The starting design was a nanobody of 122 residues, modelled against the strands and neighboring loops of the U6 snRNA-associated Sm-like protein LSm8. All structures and binding effects described here were computed, and none was measured.

Target sequence: MSQLMSYVDRRVSVIMNDGRLVVGTLRGLDQMTNIIMQACQERIFSEDDGVEVVNLGLYLIRGDNIAVVGLIDEEADKELDLDALRGEPLTPLTH

Starting nanobody: QVQLQESGGGLVQAGGSLRLSCAAAGRTSDLAIMGWFRQAPGKEREFVGTMLLSSGSAYYADSVKGRFIISRDNAKNTVYLQMNSLKPEDTAVYYCAAVQEDERTGRNTQYWGQGTQVTVSS

Modelled complex:
């Protein structure tokens, strides 16, 4: 809770336990770390094509589905050529 | 599947107050977020505030903090926006938004109302 509070009103990347990558502006959270994000996009990597961007708008991510949250360096992010990036899709995290 | 209907808009003088309502109908179980956005003529739609329905936690844009309050009814299917100390800059069409989470997939579906006009005169 406390470290994520400092990310409120900042753009973040969230890696979800189900393998999804979501980028958006953090707008709020609760004590269970459920988060509200705005201007969200899912970024979908593949080995054969560039990153597909799916606009999600206002989005909830449940705390139990969050694997990693990181601040976005917006200058570096603007310089990414998403059409040229390739990568193996993340698989859902299991124990 | 979820329909949102705003009400309560109108004309008010600067310094006045209005209360907007947003009623959700349809399959409203699993609504996770309800909130408010606004769009002034010639501008992009702007975040006003949102509420996590499970906890009642609300978050606001800096431009409205301390003046606007989001609340909800006990059934969590109607949210309100109490707008106090209104300024001409608050003039906009106010839209209700809601997010429903599919608990099986974690995918969200968002819904929007048709909007209600708020005009603040000086």
């Amino acid at each position: 809770m406390s470290q994520l509070m400092s990310y409120v009103d900042r753009r973040v990347s969230v890696i979800m336990n189900d393998g999804r990558l979501v980028v958006g502006t953090l707008r709020g959270l609760d004590q269970m770390t459920n988060i509200i994000m705005q201007a969200c996009q899912e970024r979908i990597f593949s080995e054969d094509d560039g990153v597909e961007v799916v606009n999600l708008g206002l989005y909830l991510i449940r705390g139990d589905n969050i694997a990693v949250v990181g601040l976005i360096d917006e200058e570096a992010d603007k310089e990414l050529d998403l059409d040229a990036l390739r990568g193996e899709p993340l698989t859902p995290l299991t124990h | 599947q979820v329909q949102l209907q705003e009400s309560g808009g109108g004309l008010v003088q600067a310094g006045g107050s209005l209360r907007l309502s947003c009623a959700a109908a349809g399959r409203t179980s699993d609504l996770a977020i309800m909130g408010w956005f606004r769009q002034a003529p010639g501008k992009e739609r702007e975040f006003v505030g949102t509420m996590l329905l499970s906890s009642g936690s609300a978050y606001y844009a800096d431009s409205v903090k301390g003046r606007f309050i989001i609340s909800r009814d006990n059934a969590k299917n109607t949210v309100y926006l109490q707008m106090n100390s209104l300024k001409p800059e608050d003039t906009a069409v106010y839209y209700c938004a809601a997010v429903q989470e599919d608990e099986r997939t974690g995918r969200n579906t968002q819904y929007w109302g048709q909007g209600t006009q708020v005009t603040v005169s000086s």

With each chain numbered sequentially, the binder's Ile33, Phe37, Thr50, Leu52 and Val99 covered a nonpolar surface formed by the target's Leu29, Ile36, Leu58 and Leu60. The binder's Tyr59 lay along target residues 27 to 29, while CDR3 made hydrogen bonds to the target backbone around residues 56 to 60. Each trial was compared with the best design so far, the incumbent.

Trial 1 combined Ala32 to Tyr in CDR1 with Glu101 to Ile in CDR3. Both original residues touched the target's Leu60, and Glu101 also formed a salt bridge with its Arg62. The pair came out far behind in the prediction, and no reliable binding pose emerged. Crowding at position 32 or a poor fit at 101 could have been responsible, but the effects could not be separated.

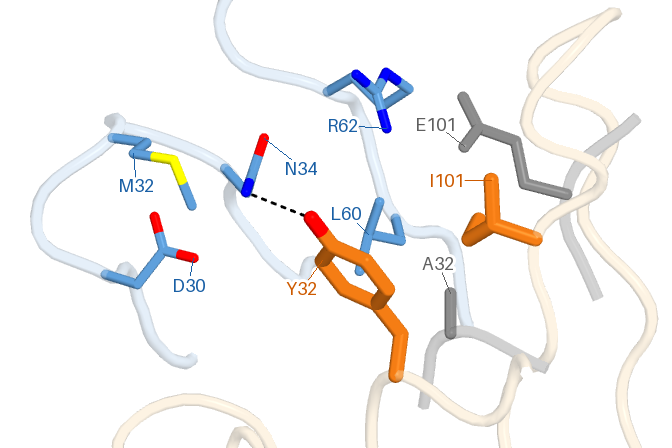
Ala32 to Tyr and Glu101 to Ile near the target's Leu60 and Arg62, with old side chains in gray, new ones in orange and target residues in blue. Dashes in these pictures mark polar contacts in a single prediction; some don't hold up in repeat predictions, and the text doesn't count them.

Trial 2 changed Ser57 to Ile in CDR2, where the serine only grazed the target's Leu29 and Asp30. The ranking hardly moved, and the incumbent stayed. Isoleucine touched the same residues just as lightly, while the binder's Phe37, Leu52 and Tyr59 each lost some packing.

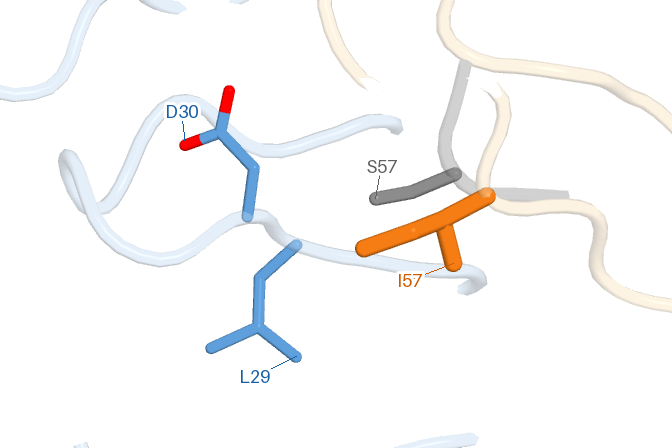
Ser57 to Ile beside the target's Leu29 and Asp30.

Trial 3 made the CDR2 substitution Met51 to Phe, at a residue in faint contact with the target's Ile36. Predicted affinity was essentially unchanged, and methionine was retained. The ring found no consistent contact with LSm8, suggesting that this side chain contributed little to the interface.

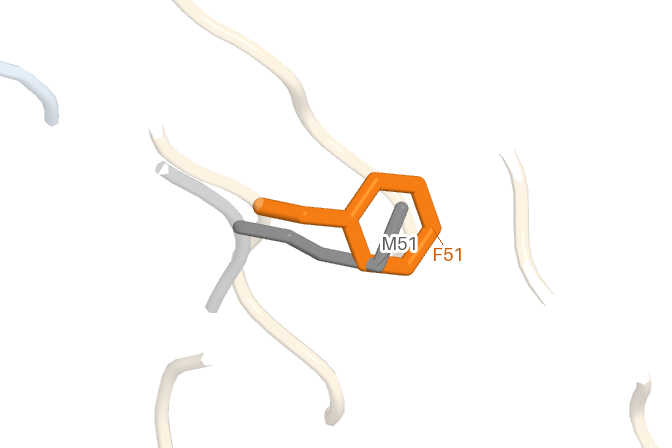
Met51 to Phe, with no target residue near enough to be drawn.

Trial 4 paired Thr105 to Tyr with Asn108 to Leu, both in CDR3. The backbone of Thr105 hydrogen-bonded to the target's Arg20. Asn108 lay against the target's Tyr59 and Leu60 and hydrogen-bonded to the Leu60 backbone. The calculation strongly disfavored the pair and could not place the binder with confidence. Leucine's side chain cannot form hydrogen bonds, a plausible cost, though the tyrosine may also have contributed.

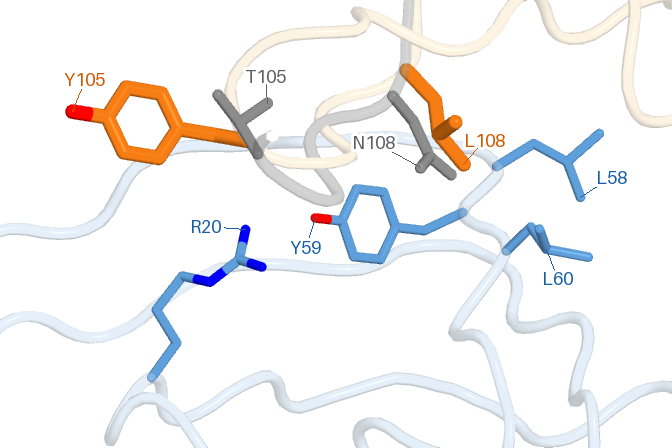
Asn108 to Leu and Thr105 to Tyr near the target's Arg20, Tyr59 and Leu60.

Trial 5 changed Asn108 to Lys alone, again replacing the partner of the target's Leu60 backbone. By the model, this design was much less likely to bind, and its pose was uncertain. A long, charged side chain was probably a poor stand-in for a short, neutral amide against the target's main chain.

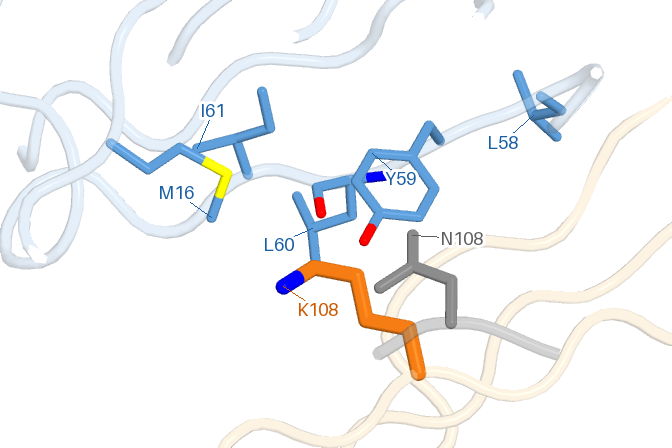
Asn108 to Lys among the target's Met16, Leu58, Tyr59, Leu60 and Ile61.

Trial 6 shortened the same residue beside the target's Tyr59 and Leu60, taking Asn108 to Ala. It ranked lower, again without a dependable pose. Since alanine adds neither bulk nor charge, the result suggested that asparagine itself supplied something useful, most likely its hydrogen bond and close fit.

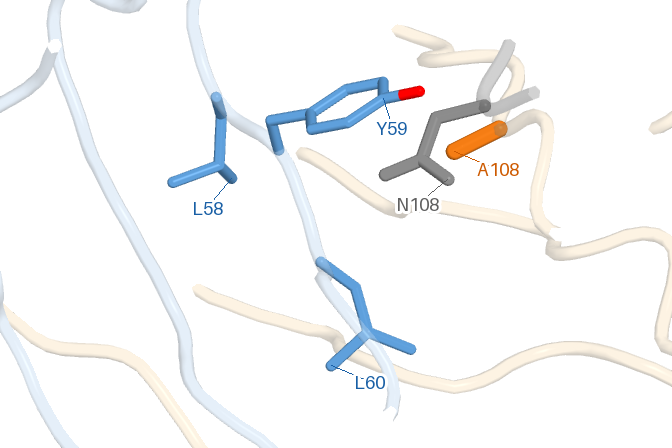
Asn108 to Ala beside the target's Leu58, Tyr59 and Leu60.

Trial 7 changed Gln110 to Glu in CDR3, where glutamine hydrogen-bonded to the backbone of the target's Leu56 and Leu58. Predicted affinity rose, and this design became the incumbent. Glutamate gave up the Leu56 bond but kept the one to Leu58 and now packed against that residue too. A carboxylate is a strong acceptor for a backbone NH, which may explain the gain.

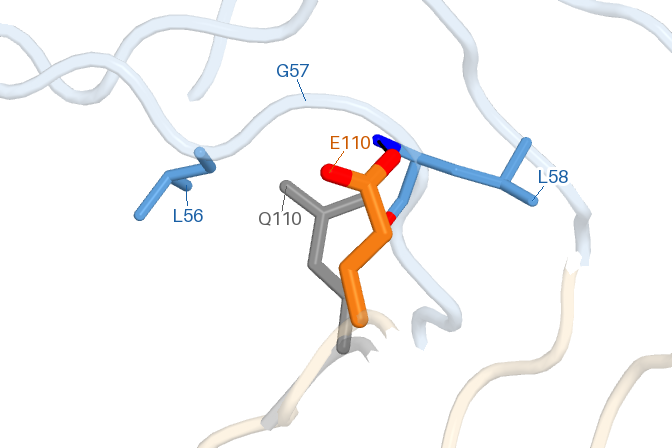
Gln110 to Glu alongside the target's Leu56, Gly57 and Leu58.

Trial 8 added a methyl group in CDR3 with Gly106 to Ala. In the incumbent, the glycine merely brushed the target's Arg20 and Tyr59. The calculation had no clear preference, so glycine stayed. Alanine also grazed the target's Asn65, and backbone hydrogen bonds appeared from the binder's Thr105 to Arg20 and from its Asn108 to the target's Tyr59. These extra contacts brought no evident benefit.

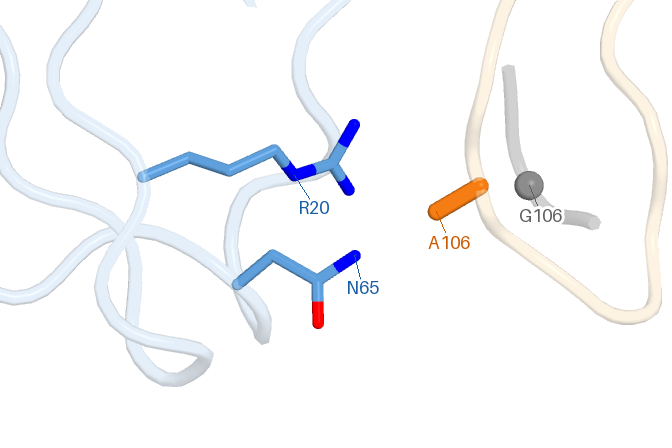
Gly106 to Ala near the target's Arg20 and Asn65.

Trial 9 changed Leu52 to Gln in CDR2, where leucine rested on the target's Leu29, Asp30 and Ile36. The variant came out behind in the prediction. Glutamine kept Asp30 and Ile36 and hydrogen-bonded to the backbone of the target's Asn34, but lost Leu29. The new bond apparently did not repay the cost of putting a polar group on a partly nonpolar patch.

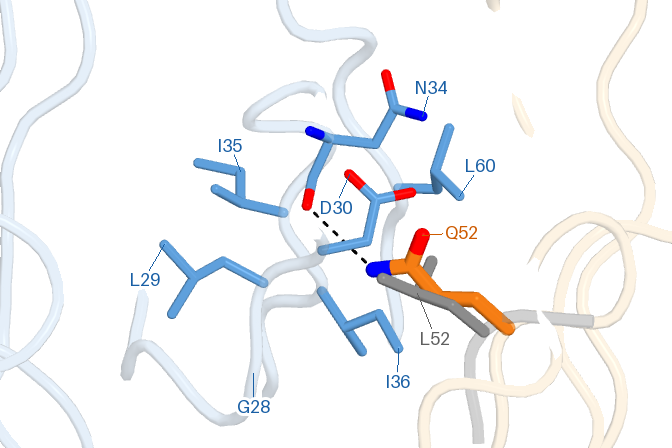
Leu52 to Gln near the target's Leu29, Asp30, Asn34 and Ile36.

Trial 10 placed a smaller nonpolar residue on that patch with Leu52 to Val. Predicted affinity fell. Valine reached only the target's Ile36, so being hydrophobic seemed insufficient without the length to cover Leu29 and Asp30.

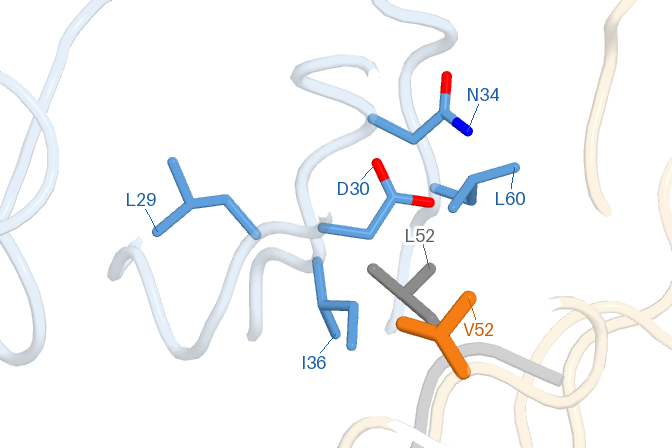
Leu52 to Val by the target's Leu29, Asp30 and Ile36.

Trial 11 took Leu52 to Arg, bringing a positive charge to a position that touched the target's Asp30. It ranked far lower. Arginine did form a salt bridge with Asp30 and leaned on the target's Asn34 and Leu60, but it no longer packed on Leu29 or Ile36. That nonpolar cover was probably worth more than the charge pair.

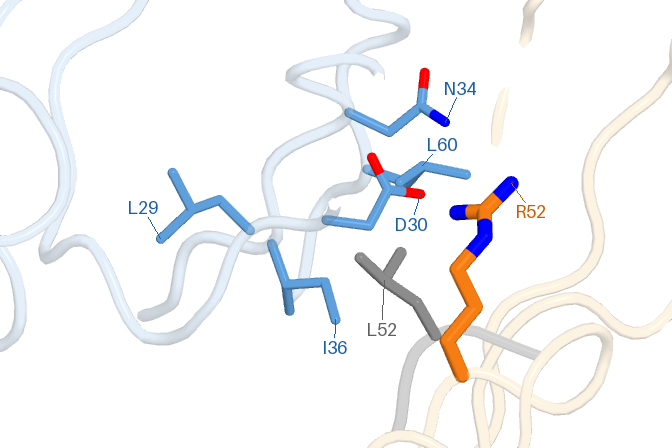
Leu52 to Arg among the target's Leu29, Asp30, Asn34, Ile36 and Leu60.

Trial 12 combined Leu52 to Phe with Glu101 to Tyr, replacing the leucine on the target's Leu29, Asp30 and Ile36 and the glutamate that touched its Leu60 and paired with its Arg62. This design came out far ahead in the prediction and became the incumbent, carrying both substitutions forward with Glu110.

Phe52 kept leucine's contacts and extended across the target's Gly28, Asn34 and Ile35. Tyr101 still lay against Leu60 and Arg62, without the salt bridge. Elsewhere, the binder's Thr50 gained a hydrogen bond to the target's Arg27 backbone and its Trp112 met Leu58, while its Tyr59 lost contact with Arg27. Broader coverage by aromatic rings was a likely reason for the gain, though neither substitution was tested alone.

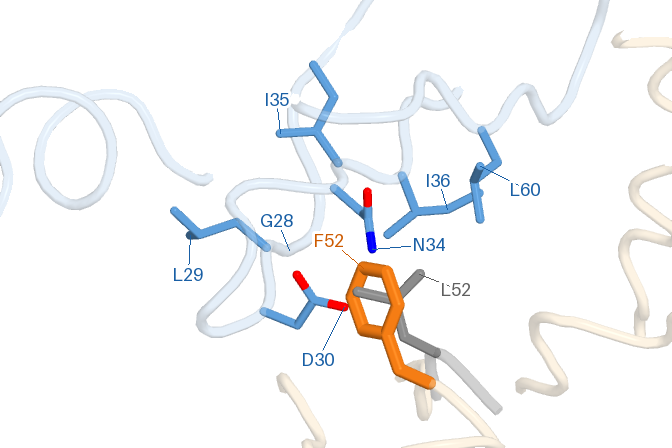
Leu52 to Phe against target residues Gly28 to Asp30 and Asn34 to Ile36.

Trial 13 paired Phe52 to Pro with Ala97 to Asp. The phenylalanine spanned target residues 28 to 30 and 34 to 36, whereas the alanine, at the base of CDR3, scarcely reached the target's Leu58. Predicted affinity fell sharply. Proline retained only Ile36, aspartate remained marginal, and the new contacts of Thr50 and Trp112 disappeared. Lost packing, a constrained loop or a charge near Leu58 could each have hurt.

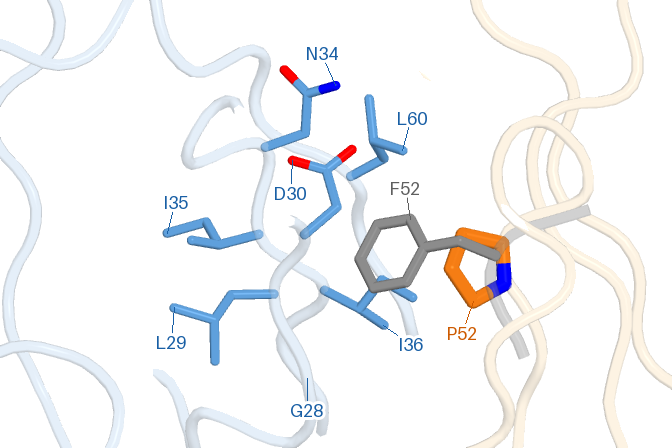
Phe52 to Pro by the target's Leu29, Asp30, Asn34 and Ile36.

Trial 14 changed Glu103 to Asn in CDR3, where the incumbent's glutamate packed against the target's Arg62 and formed a salt bridge with it. The two designs ranked about level, and glutamate stayed. Asparagine hydrogen-bonded to the same arginine, so a neutral polar partner appeared to serve about as well.

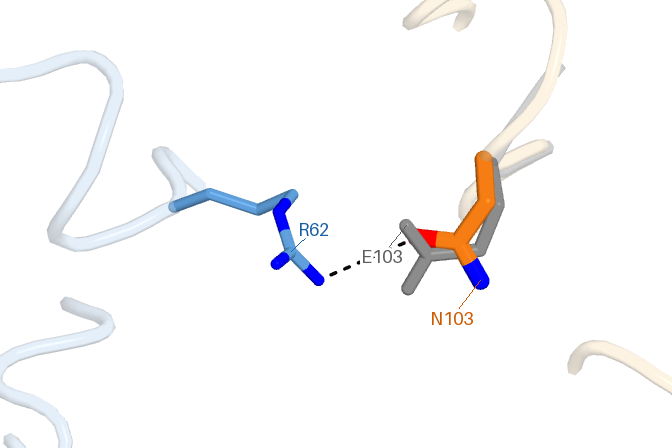
Glu103 to Asn next to the target's Arg62.

Trial 15 combined Thr50 to Lys with Phe52 to Met in CDR2, replacing the partner of the target's Arg27 backbone and the ring over its Leu29 and Ile36. The model found this design far less likely to bind and gave no trustworthy pose. Lysine may have been unwelcome near Arg27, and methionine lacks the ring's flat face, but their shares were unknown.

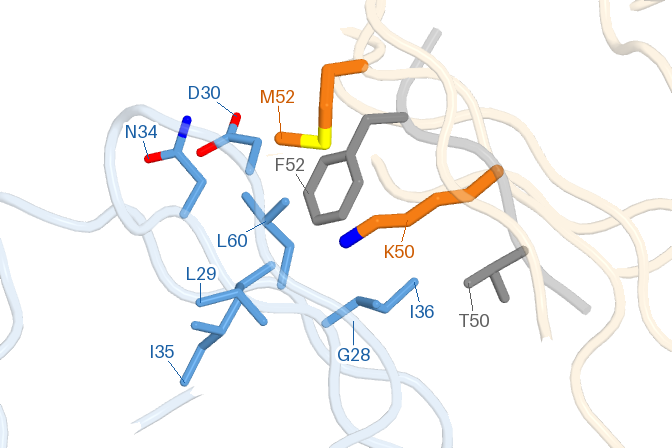
Phe52 to Met and Thr50 to Lys near the target's Gly28, Leu29, Asp30 and Ile36.

Trial 16 made the single substitution Phe52 to Ser, taking the ring off target residues 28 to 30 and 34 to 36. It was heavily disfavored by the calculation. Serine made only glancing contact with the target's Asp30, and the binder's Trp112 lost its hold on Leu58. This was the most direct evidence that the incumbent depended on the large nonpolar side chain at 52.

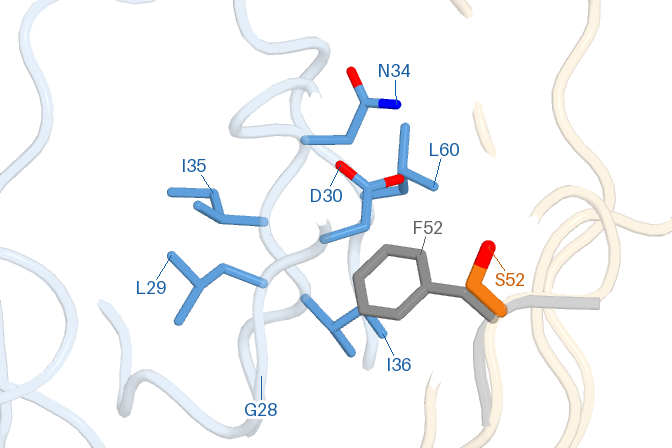
Phe52 to Ser near the target's Leu29, Asp30, Asn34 and Ile36.

Trial 17 revisited Ser57 to Ile, now in an incumbent whose serine had no persistent contact with the target. The design ranked higher and became the incumbent. Isoleucine packed on the target's Asp30, and the binder's Tyr59 gained contacts with Val8 and Arg27, although Thr50 lost its hydrogen bond. The same substitution had made little difference in trial 2, so its value seemed to depend on the intervening changes, perhaps the nearby Phe52.

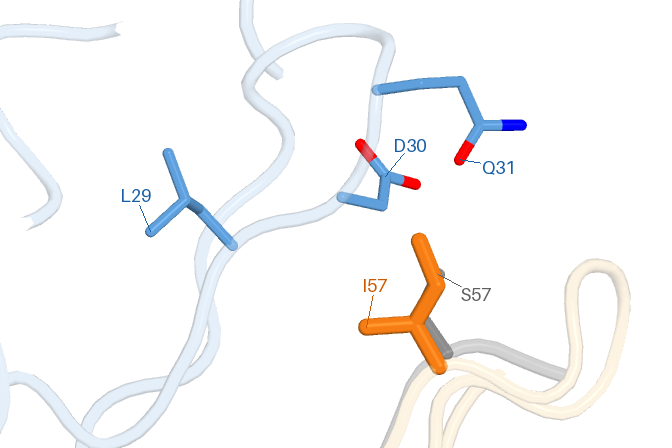
Ser57 to Ile beside the target's Leu29, Asp30 and Gln31.

That design was the best overall. It carried Leu52 to Phe, Ser57 to Ile, Glu101 to Tyr and Gln110 to Glu, ranked far above the start, and had a confidently predicted interface.

Final nanobody: QVQLQESGGGLVQAGGSLRLSCAAAGRTSDLAIMGWFRQAPGKEREFVGTMFLSSGIAYYADSVKGRFIISRDNAKNTVYLQMNSLKPEDTAVYYCAAVQYDERTGRNTEYWGQGTQVTVSS

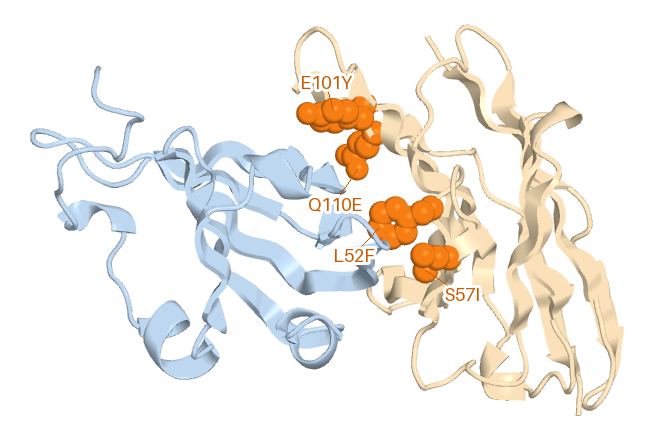
The final complex, with the target in pale blue, the binder in pale orange and side chains that differ from the start as orange spheres.

The predictions favored broad, nonpolar coverage of LSm8. Binder position 52 did best with phenylalanine spanning the target's Leu29, Ile36 and their neighbors, and in that setting isoleucine at 57 helped by the target's Asp30. The binder's Ile33, Phe37, Val99, Tyr101 and Trp112 covered the surface around Ile36, Leu58 and Leu60, while its Phe47 and Tyr59 lay on Arg27, although their individual contributions were not isolated.

Along the target's backbone, the calculation preferred well-fitted polar groups: asparagine at binder position 108 for Leu60 and glutamate at 110 for Leu58. Salt bridges appeared less important, since position 103 accepted a neutral partner for the target's Arg62 and the best design did without the bridge from 101. The predictions argued against small, polar or charged side chains at 52, even one able to pair with Asp30, and against replacing Asn108.